Biochemist: What are we starting from, and how does it sit?

The target is a DUF892 family protein from Microbacteriaceae: MFARFETPEELFAYRLGSALTMENDSLQMLADLEKAALSEDVREMFRHHASQTRDQIDNLHEIFRVLGLTMTEARSPTTKKLVKEGNALLRKADEKLRDDIAVAAALRAEHHEISAYQSLVASARRLHPAQVVHLLSANLEQEQHTSEELAAKAKELARTM

The starting design is a 78-residue minibinder: MTEFTKQVKELMKEHGIEVEFEPTLIPRLAIIAIPKDDKEKAKKVFEVLESLSEEYKFKVWFLKEEDGYFILVRKKKD

Structure prediction before any mutation:
């Protein structure tokens, strides 16, 4: 049992709802990873990204409003499964490995988010007014910047293990 | 032109900068459009608005697109 899409607009609206679920799940993931991390600089990265994620959710809300869409979350299981995988690894790992595991889990989530926003931006350029494209592009740019920061941290942590 | 866009326009005027706005129906959003041949102006506008963001309670994004630069200013919910 699943939705049947007949138009690009219907698929876009569904994907927008999936992105909302994804971002809400990311917000929870970042809170959990902050608690799991040991170093203060890693914890601060997660807090900072959580603030950015709240801004991104606000942008999604504005897009729903401008398009006259009911703000409806749609199925998006990927982030929940990434969290589950990361938590399993954290439970098996010595305390000194927590930062490495947490940063890697966040980085995987960011790449999922980049992919989701790239798809939304491409669709919006064909379907929707420039202001919708701009808000999605702002979210995409933020996710790309975040992934660069996390990748740099992951590299640093690998060097010191 | 929304009331928020007017406020951003006046704020830019107070800092000696005249800018063009892309139309929007989103009340909490102002969109500044700058031609792709004027990156220096785009950078300056972004820097000024970012420096004011805490005081005036908005968020600012800098977007480089193929046809120009866009600075998005969105009023914080709170």
């Amino acid at each position: 049992m699943f939705a049947r899409f007949e138009t690009p607009e219907e698929l876009f609206a569904y994907r927008l709802g999936s992105a909302l679920t994804m971002e809400n799940d990311s917000l929870q993931m970042l809170a959990d990873l902050e608690k799991a991390a040991l170093s203060e600089d890693v914890r601060e990265m997660f807090r900072h990204h959580a603030s950015q994620t709240r801004d991104q959710i606000d942008n999604l809300h504005e897009i729903f409003r401008v398009l006259g869409l009911t703000m409806t979350e749609a199925r998006s299981p990927t982030t929940k499964k990434l969290v589950k995988e990361g938590n399993a690894l954290l439970r098996k790992a010595d305390e000194k490995l927590r930062d490495d595991i947490a940063v890697a889990a966040a980085l995987r989530a960011e790449h999922h988010e980049i992919s989701a926003y790239q798809s939304l931006v491409a669709s919006a350029r064909r379907l929707h007014p420039a202001q919708v494209v701009h808000l999605l592009s702002a979210n995409l740019e933020q996710e790309q910047h975040t992934s660069e920061e996390l990748a740099a941290k992951a590299k640093e942590l690998a060097r010191t293990m | 032109m929304t009331e928020f866009t007017k406020q951003v326009k006046e704020l830019m005027k107070e800092h000696g900068i005249e800018v063009e706005f892309e139309p929007t129906l989103i009340p909490r959003l102002a969109i500044i459009a700058i031609p792709k041949d004027d990156k220096e102006k785009a950078k300056k506008v972004f820097e000024v608005l970012e420096s004011l963001s805490e005081e005036y309670k908005f968020k600012v994004w800098f977007l480089k697109e193929e046809d120009g630069y866009f600075i998005l200013v969105r009023k914080k919910k709170d």

Structural biologist: Every structure and outcome here is computed, with no experimental check. The binder lays three strands against the target's helices. Its Leu29, Ile31, Trp61, Leu63, Phe70 and Leu72 cover the surface around target His134, Leu135 and Ala138. A binder loop meets target Glu62, Val66 and Gln131, while basic side chains reach target Asp55 and Asp58.

Biochemist: I need something at least as good as the start. Does K59H+E65W clear that bar?

Structural biologist: No, it is predicted to fall far short. On the binder's second strand, Lys59 and Glu65 form salt bridges with target Asp55 and Arg125, respectively. The mutant has no reliable pose. Losing those charge pairs may be responsible, but neither mutation is tested alone.

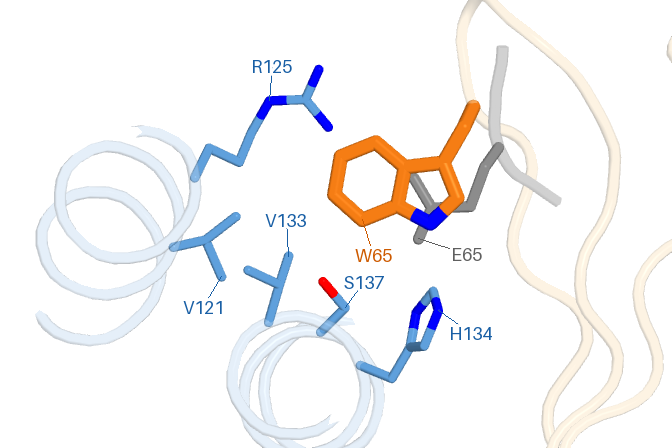
E65W near target Arg125, His134 and Ser137, with the old side chain gray, the new one orange and target residues blue. Throughout, dashed lines are the polar contacts of just the one model drawn; the description keeps to bonds found in a majority of the models.

Biochemist: Verdict on F70Y+K77L?

Structural biologist: Neutral, by prediction. On the third strand, Tyr70 rests against target His134 as phenylalanine does. In the tail, Leu77 only grazes target Asp58, giving up lysine's salt bridge there and its hydrogen bond to target His61. Those links seem dispensable.

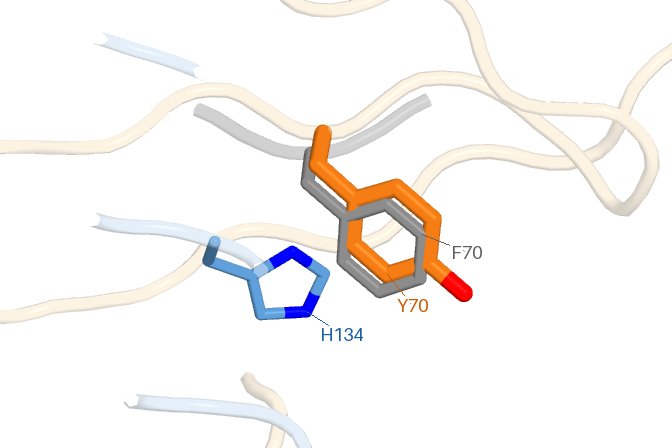
F70Y beside target His134.

Biochemist: Would T24V make the binder better?

Structural biologist: Probably, yes. This loop position trades a hydrogen bond to target Gln131 for packing against it, and binder Ile26 gains a backbone hydrogen bond to the same glutamine. Replacing a hydroxyl with a methyl may seat the loop better. T24V is carried forward.

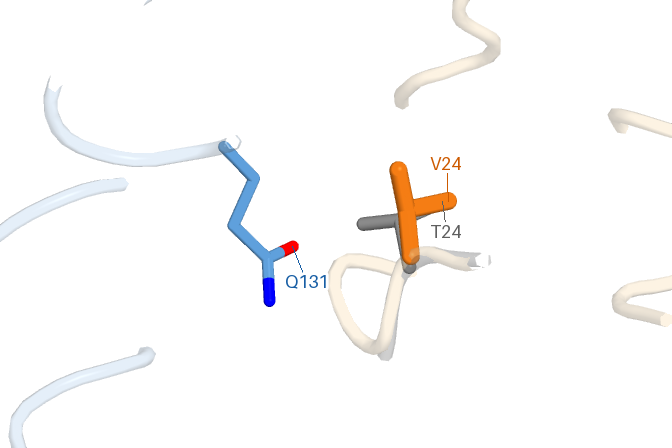
T24V beside target Gln131.

Biochemist: Does L25T at least match that incumbent?

Structural biologist: Yes, and the prediction has it ahead. Thr25 keeps the loop's backbone hydrogen bond to target Gln131 and adds another through its hydroxyl, which leucine cannot offer. It joins Val24 in the incumbent.

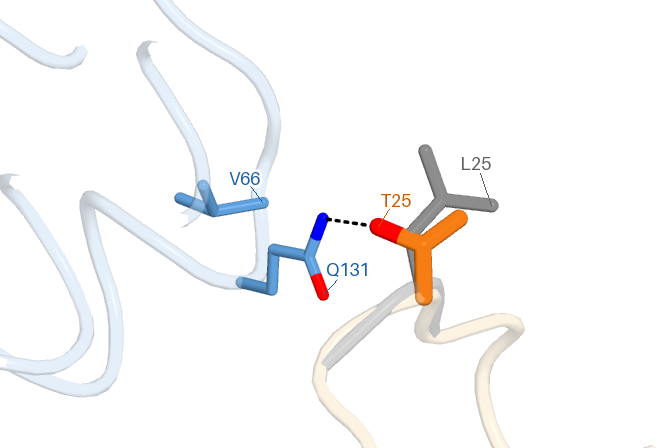
L25T with target Val66 and Gln131.

Biochemist: Your verdict on L29W?

Structural biologist: Strongly detrimental in the model. Leu29, on the first strand, packs against target Leu135. Tryptophan keeps that and reaches target Asn59, but binder Trp61 loses Asn59, Leu63 loses target Ala138, and Ile26 loses its backbone hydrogen bond. The large ring seems to crowd its neighbours.

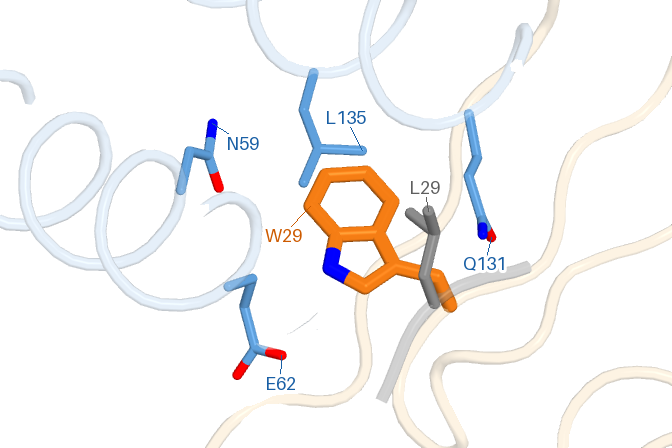
L29W among target Asn59, Glu62, Gln131 and Leu135.

Biochemist: Would R28K help?

Structural biologist: Probably not; it looks unchanged. The incumbent's loop residue Arg28 forms salt bridges with target Asp58 and Glu62, while lysine makes no lasting contact. Those bridges may be worth little, or be offset by repulsion from nearby target Arg65.

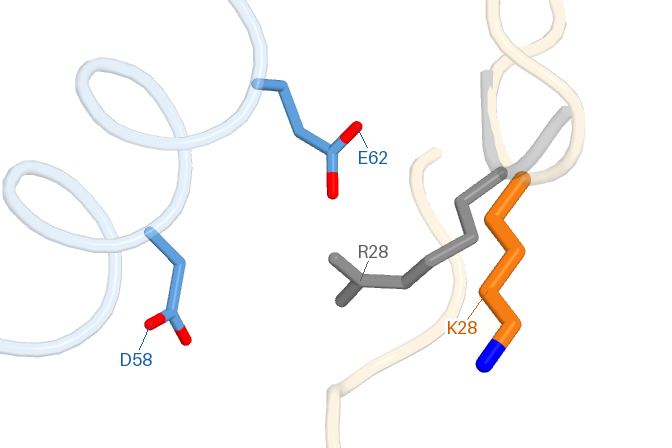
R28K with target Asp58 and Glu62.

Biochemist: Does F21M+F70Y hold level with the incumbent?

Structural biologist: Yes, it is predicted to match it. Loop position 21 has no persistent target contact with either side chain, and Tyr70 again lies against target His134. Neither mutation is kept.

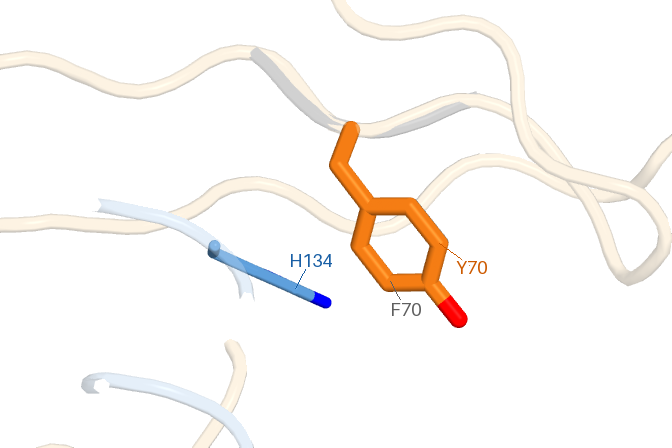
F70Y next to target His134.

Biochemist: How do you judge R74N?

Structural biologist: Detrimental, as computed. From the third strand, Arg74 forms salt bridges with target Asp55 and Asp58, and hydrogen bonds to the Asp55 backbone and target Asn59. Asparagine retains only the Asn59 bond. This acidic patch apparently favors a long, positive side chain here.

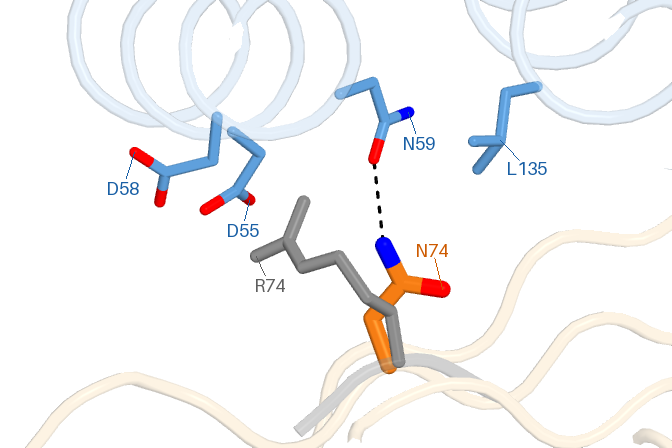
R74N with target Asp55, Asp58, Asn59 and Leu135.

Biochemist: Would V24F+I26Q be an improvement?

Structural biologist: Probably not; it looks far worse. Phe24 still packs on target Gln131. But where Ile26 spans target Glu62, Val66 and Gln131, glutamine touches only Val66, and binder residues 25 and 26 lose their hydrogen bonds to Gln131. Either mutation could be unseating the loop.

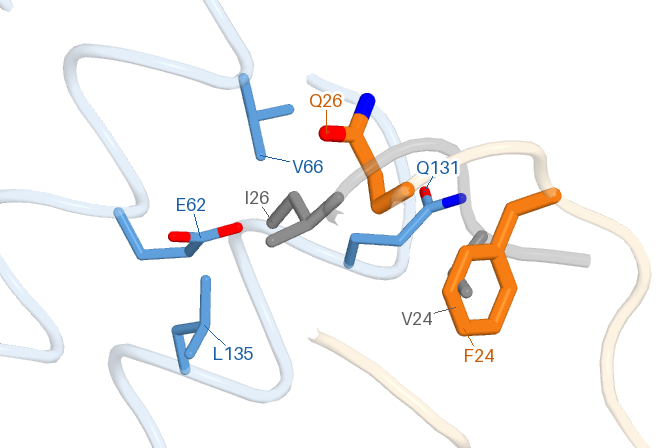
V24F+I26Q among target Glu62, Val66, Gln131 and Leu135.

Biochemist: Does F62Y+K77N clear the incumbent's bar?

Structural biologist: Yes, it is predicted to surpass it. On the second strand, binder position 62 only brushes target Glu141, before and after. Asn77 replaces lysine's salt bridge to target Asp58 with a hydrogen bond and removes a positive charge near target Arg65, while binder Arg28 loses its bridges. The contacts don't clearly explain the gain. Both mutations are carried forward.

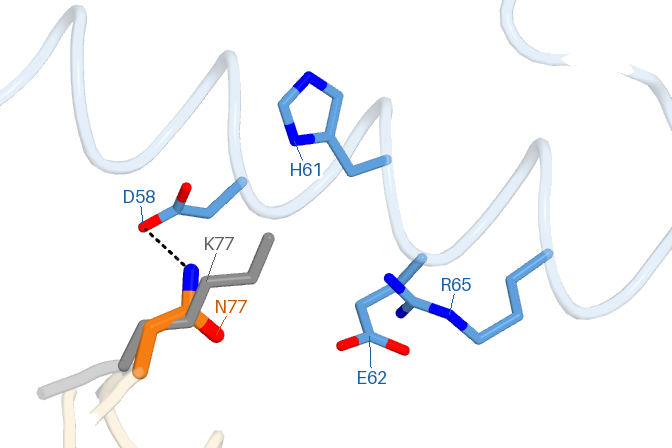
K77N with target Asp58, His61, Glu62 and Arg65.

Biochemist: And the verdict on N77R?

Structural biologist: Predicted neutral. Arginine turns the tail's hydrogen bond with target Asp58 into packing and a salt bridge, and binder Arg28 regains its bridges. Extra charge pairs at this edge seem to add little, so Asn77 stays.

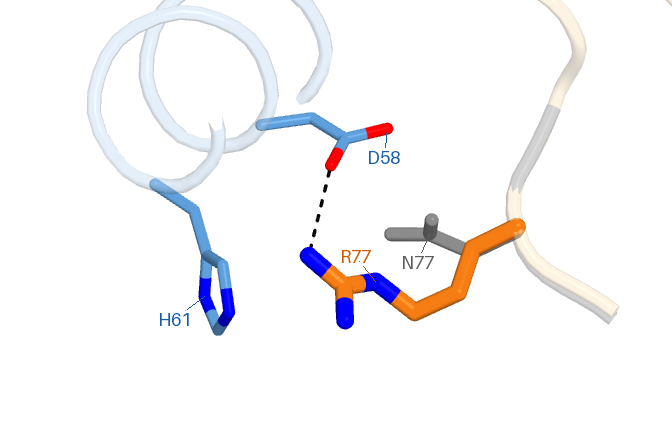
N77R beside target Asp58 and His61.

Biochemist: Would E22Q+I26V make it better?

Structural biologist: Probably not; it looks much worse. In the loop, Gln22 preserves glutamate's hydrogen bond to target His134. Val26, a carbon smaller than isoleucine, keeps target Glu62 but loses Val66 and Gln131. That makes position 26 the likelier cause, though the lost charge at 22 could contribute.

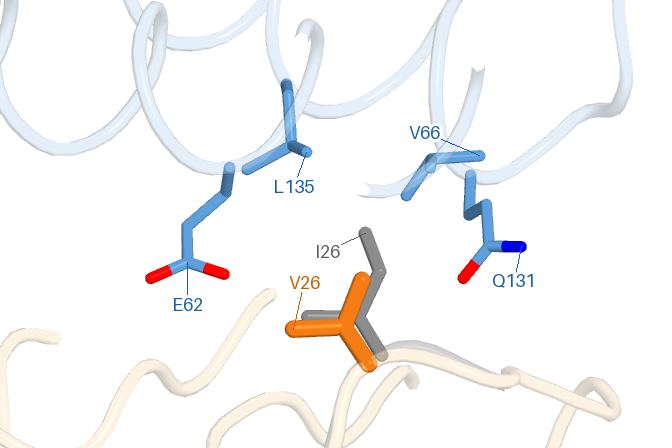
I26V among target Glu62, Val66, Gln131 and Leu135.

Biochemist: Is T25Q at least as good as the incumbent?

Structural biologist: No, it falls short in the prediction. Glutamine makes both backbone and side-chain hydrogen bonds to target Gln131, just as threonine does, so the contacts don't explain it. Since leucine also trails threonine, a short polar side chain may suit this loop best.

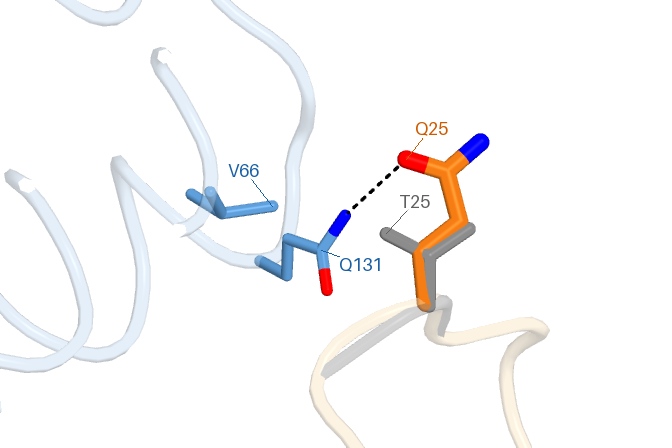
T25Q with target Val66 and Gln131.

Biochemist: Verdict on I26R+L72Q?

Structural biologist: Neutral by prediction, although the binder shifts. Arg26 leaves target Val66 and Gln131 for a salt bridge with Asp58 and hydrogen bonds with His61 and Glu62. On the third strand, Gln72 gives up leucine's packing against target His134 and Leu135 and bonds to Asn59. Binder Val24 and Thr25 also release Gln131. The new polar contacts may compensate, but the incumbent stays.

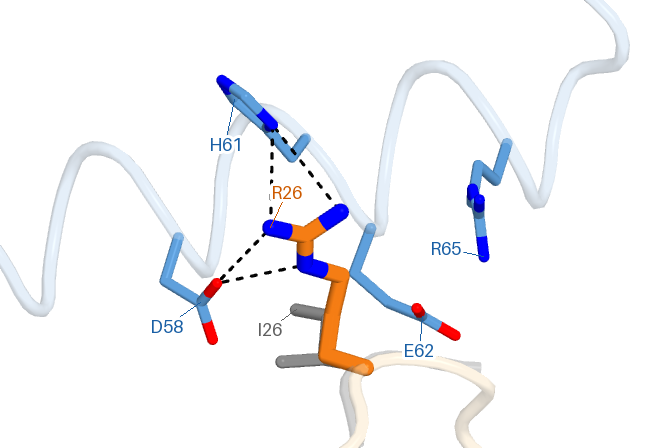
I26R with target Asp58, His61, Glu62 and Arg65, the old binder laid onto the new pose.

Biochemist: Would T25Q+F70Y improve things?

Structural biologist: Probably not; it looks worse. Gln25 keeps only the backbone hydrogen bond to target Gln131, while Tyr70 still packs on target His134. T25Q loses ground alone too, so it is the likely cause.

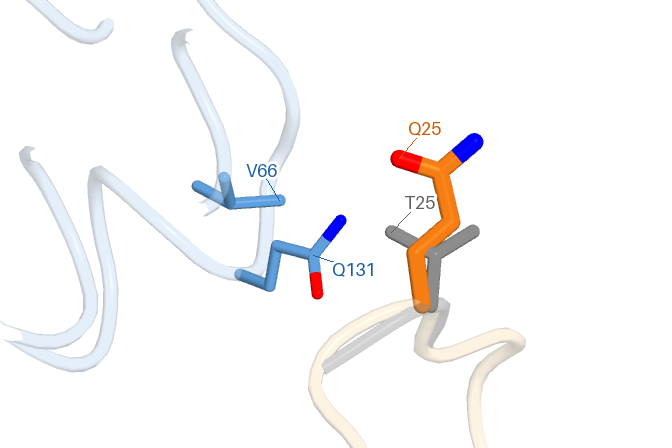
T25Q near target Val66 and Gln131.

Biochemist: Does I26K meet the bar?

Structural biologist: No, it is predicted to fall well short. Lysine lies against target Arg65 and Val66, losing isoleucine's contacts with Glu62 and Gln131. Binder Val24, Leu72 and Arg74 lose contacts too. A flexible, charged chain seems a poor substitute for the branched hydrophobic one that anchors this pose.

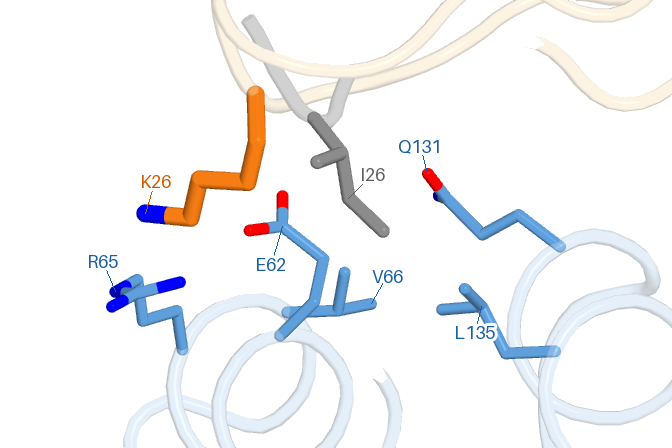
I26K among target Glu62, Arg65, Val66, Gln131 and Leu135.

Biochemist: Which design comes out best overall?

Structural biologist: The one carrying T24V+L25T+F62Y+K77N, predicted to be far better than the start, with a confidently modelled interface.

Its sequence is: MTEFTKQVKELMKEHGIEVEFEPVTIPRLAIIAIPKDDKEKAKKVFEVLESLSEEYKFKVWYLKEEDGYFILVRKKND

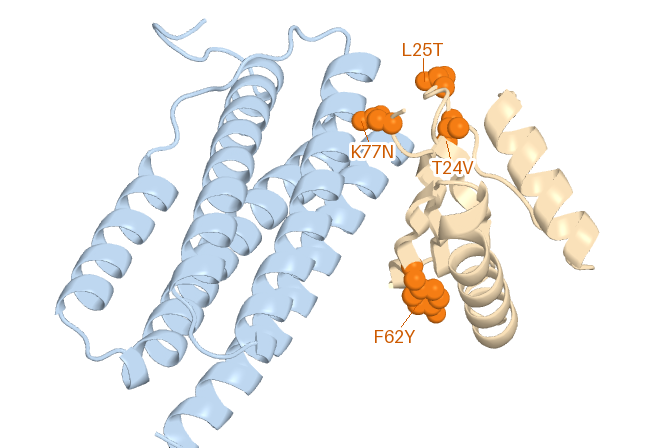
The final complex, with the target pale blue, the binder pale orange and side chains that differ from the start as orange spheres.

Biochemist: So what does this target want from a binder?

Structural biologist: The predictions favor a loop fitted around target Gln131: valine at binder position 24 for packing, threonine at 25 for hydrogen bonds, and isoleucine at 26 reaching target Glu62 and Val66. They favor leucine at 29 against target Leu135, and arginine at 74 facing target Asp55 and Asp58.

The best model also keeps binder Ile31, Trp61, Leu63, Phe70 and Leu72 as a hydrophobic face around target His134 to Ala138, flanked by the salt bridges of binder Lys59 and Glu65, though none of these is tested alone. Binder positions 21, 28, 70 and 77 look tolerant, and Tyr62 and Asn77 earn credit only as a pair.

The predictions argue against tryptophan at 29, glutamine at 25, asparagine at 74, and replacing Lys59 and Glu65 together. Above all, they favor keeping Ile26: every candidate that changes it fares far worse, except I26R+L72Q, which only draws level in a shifted pose.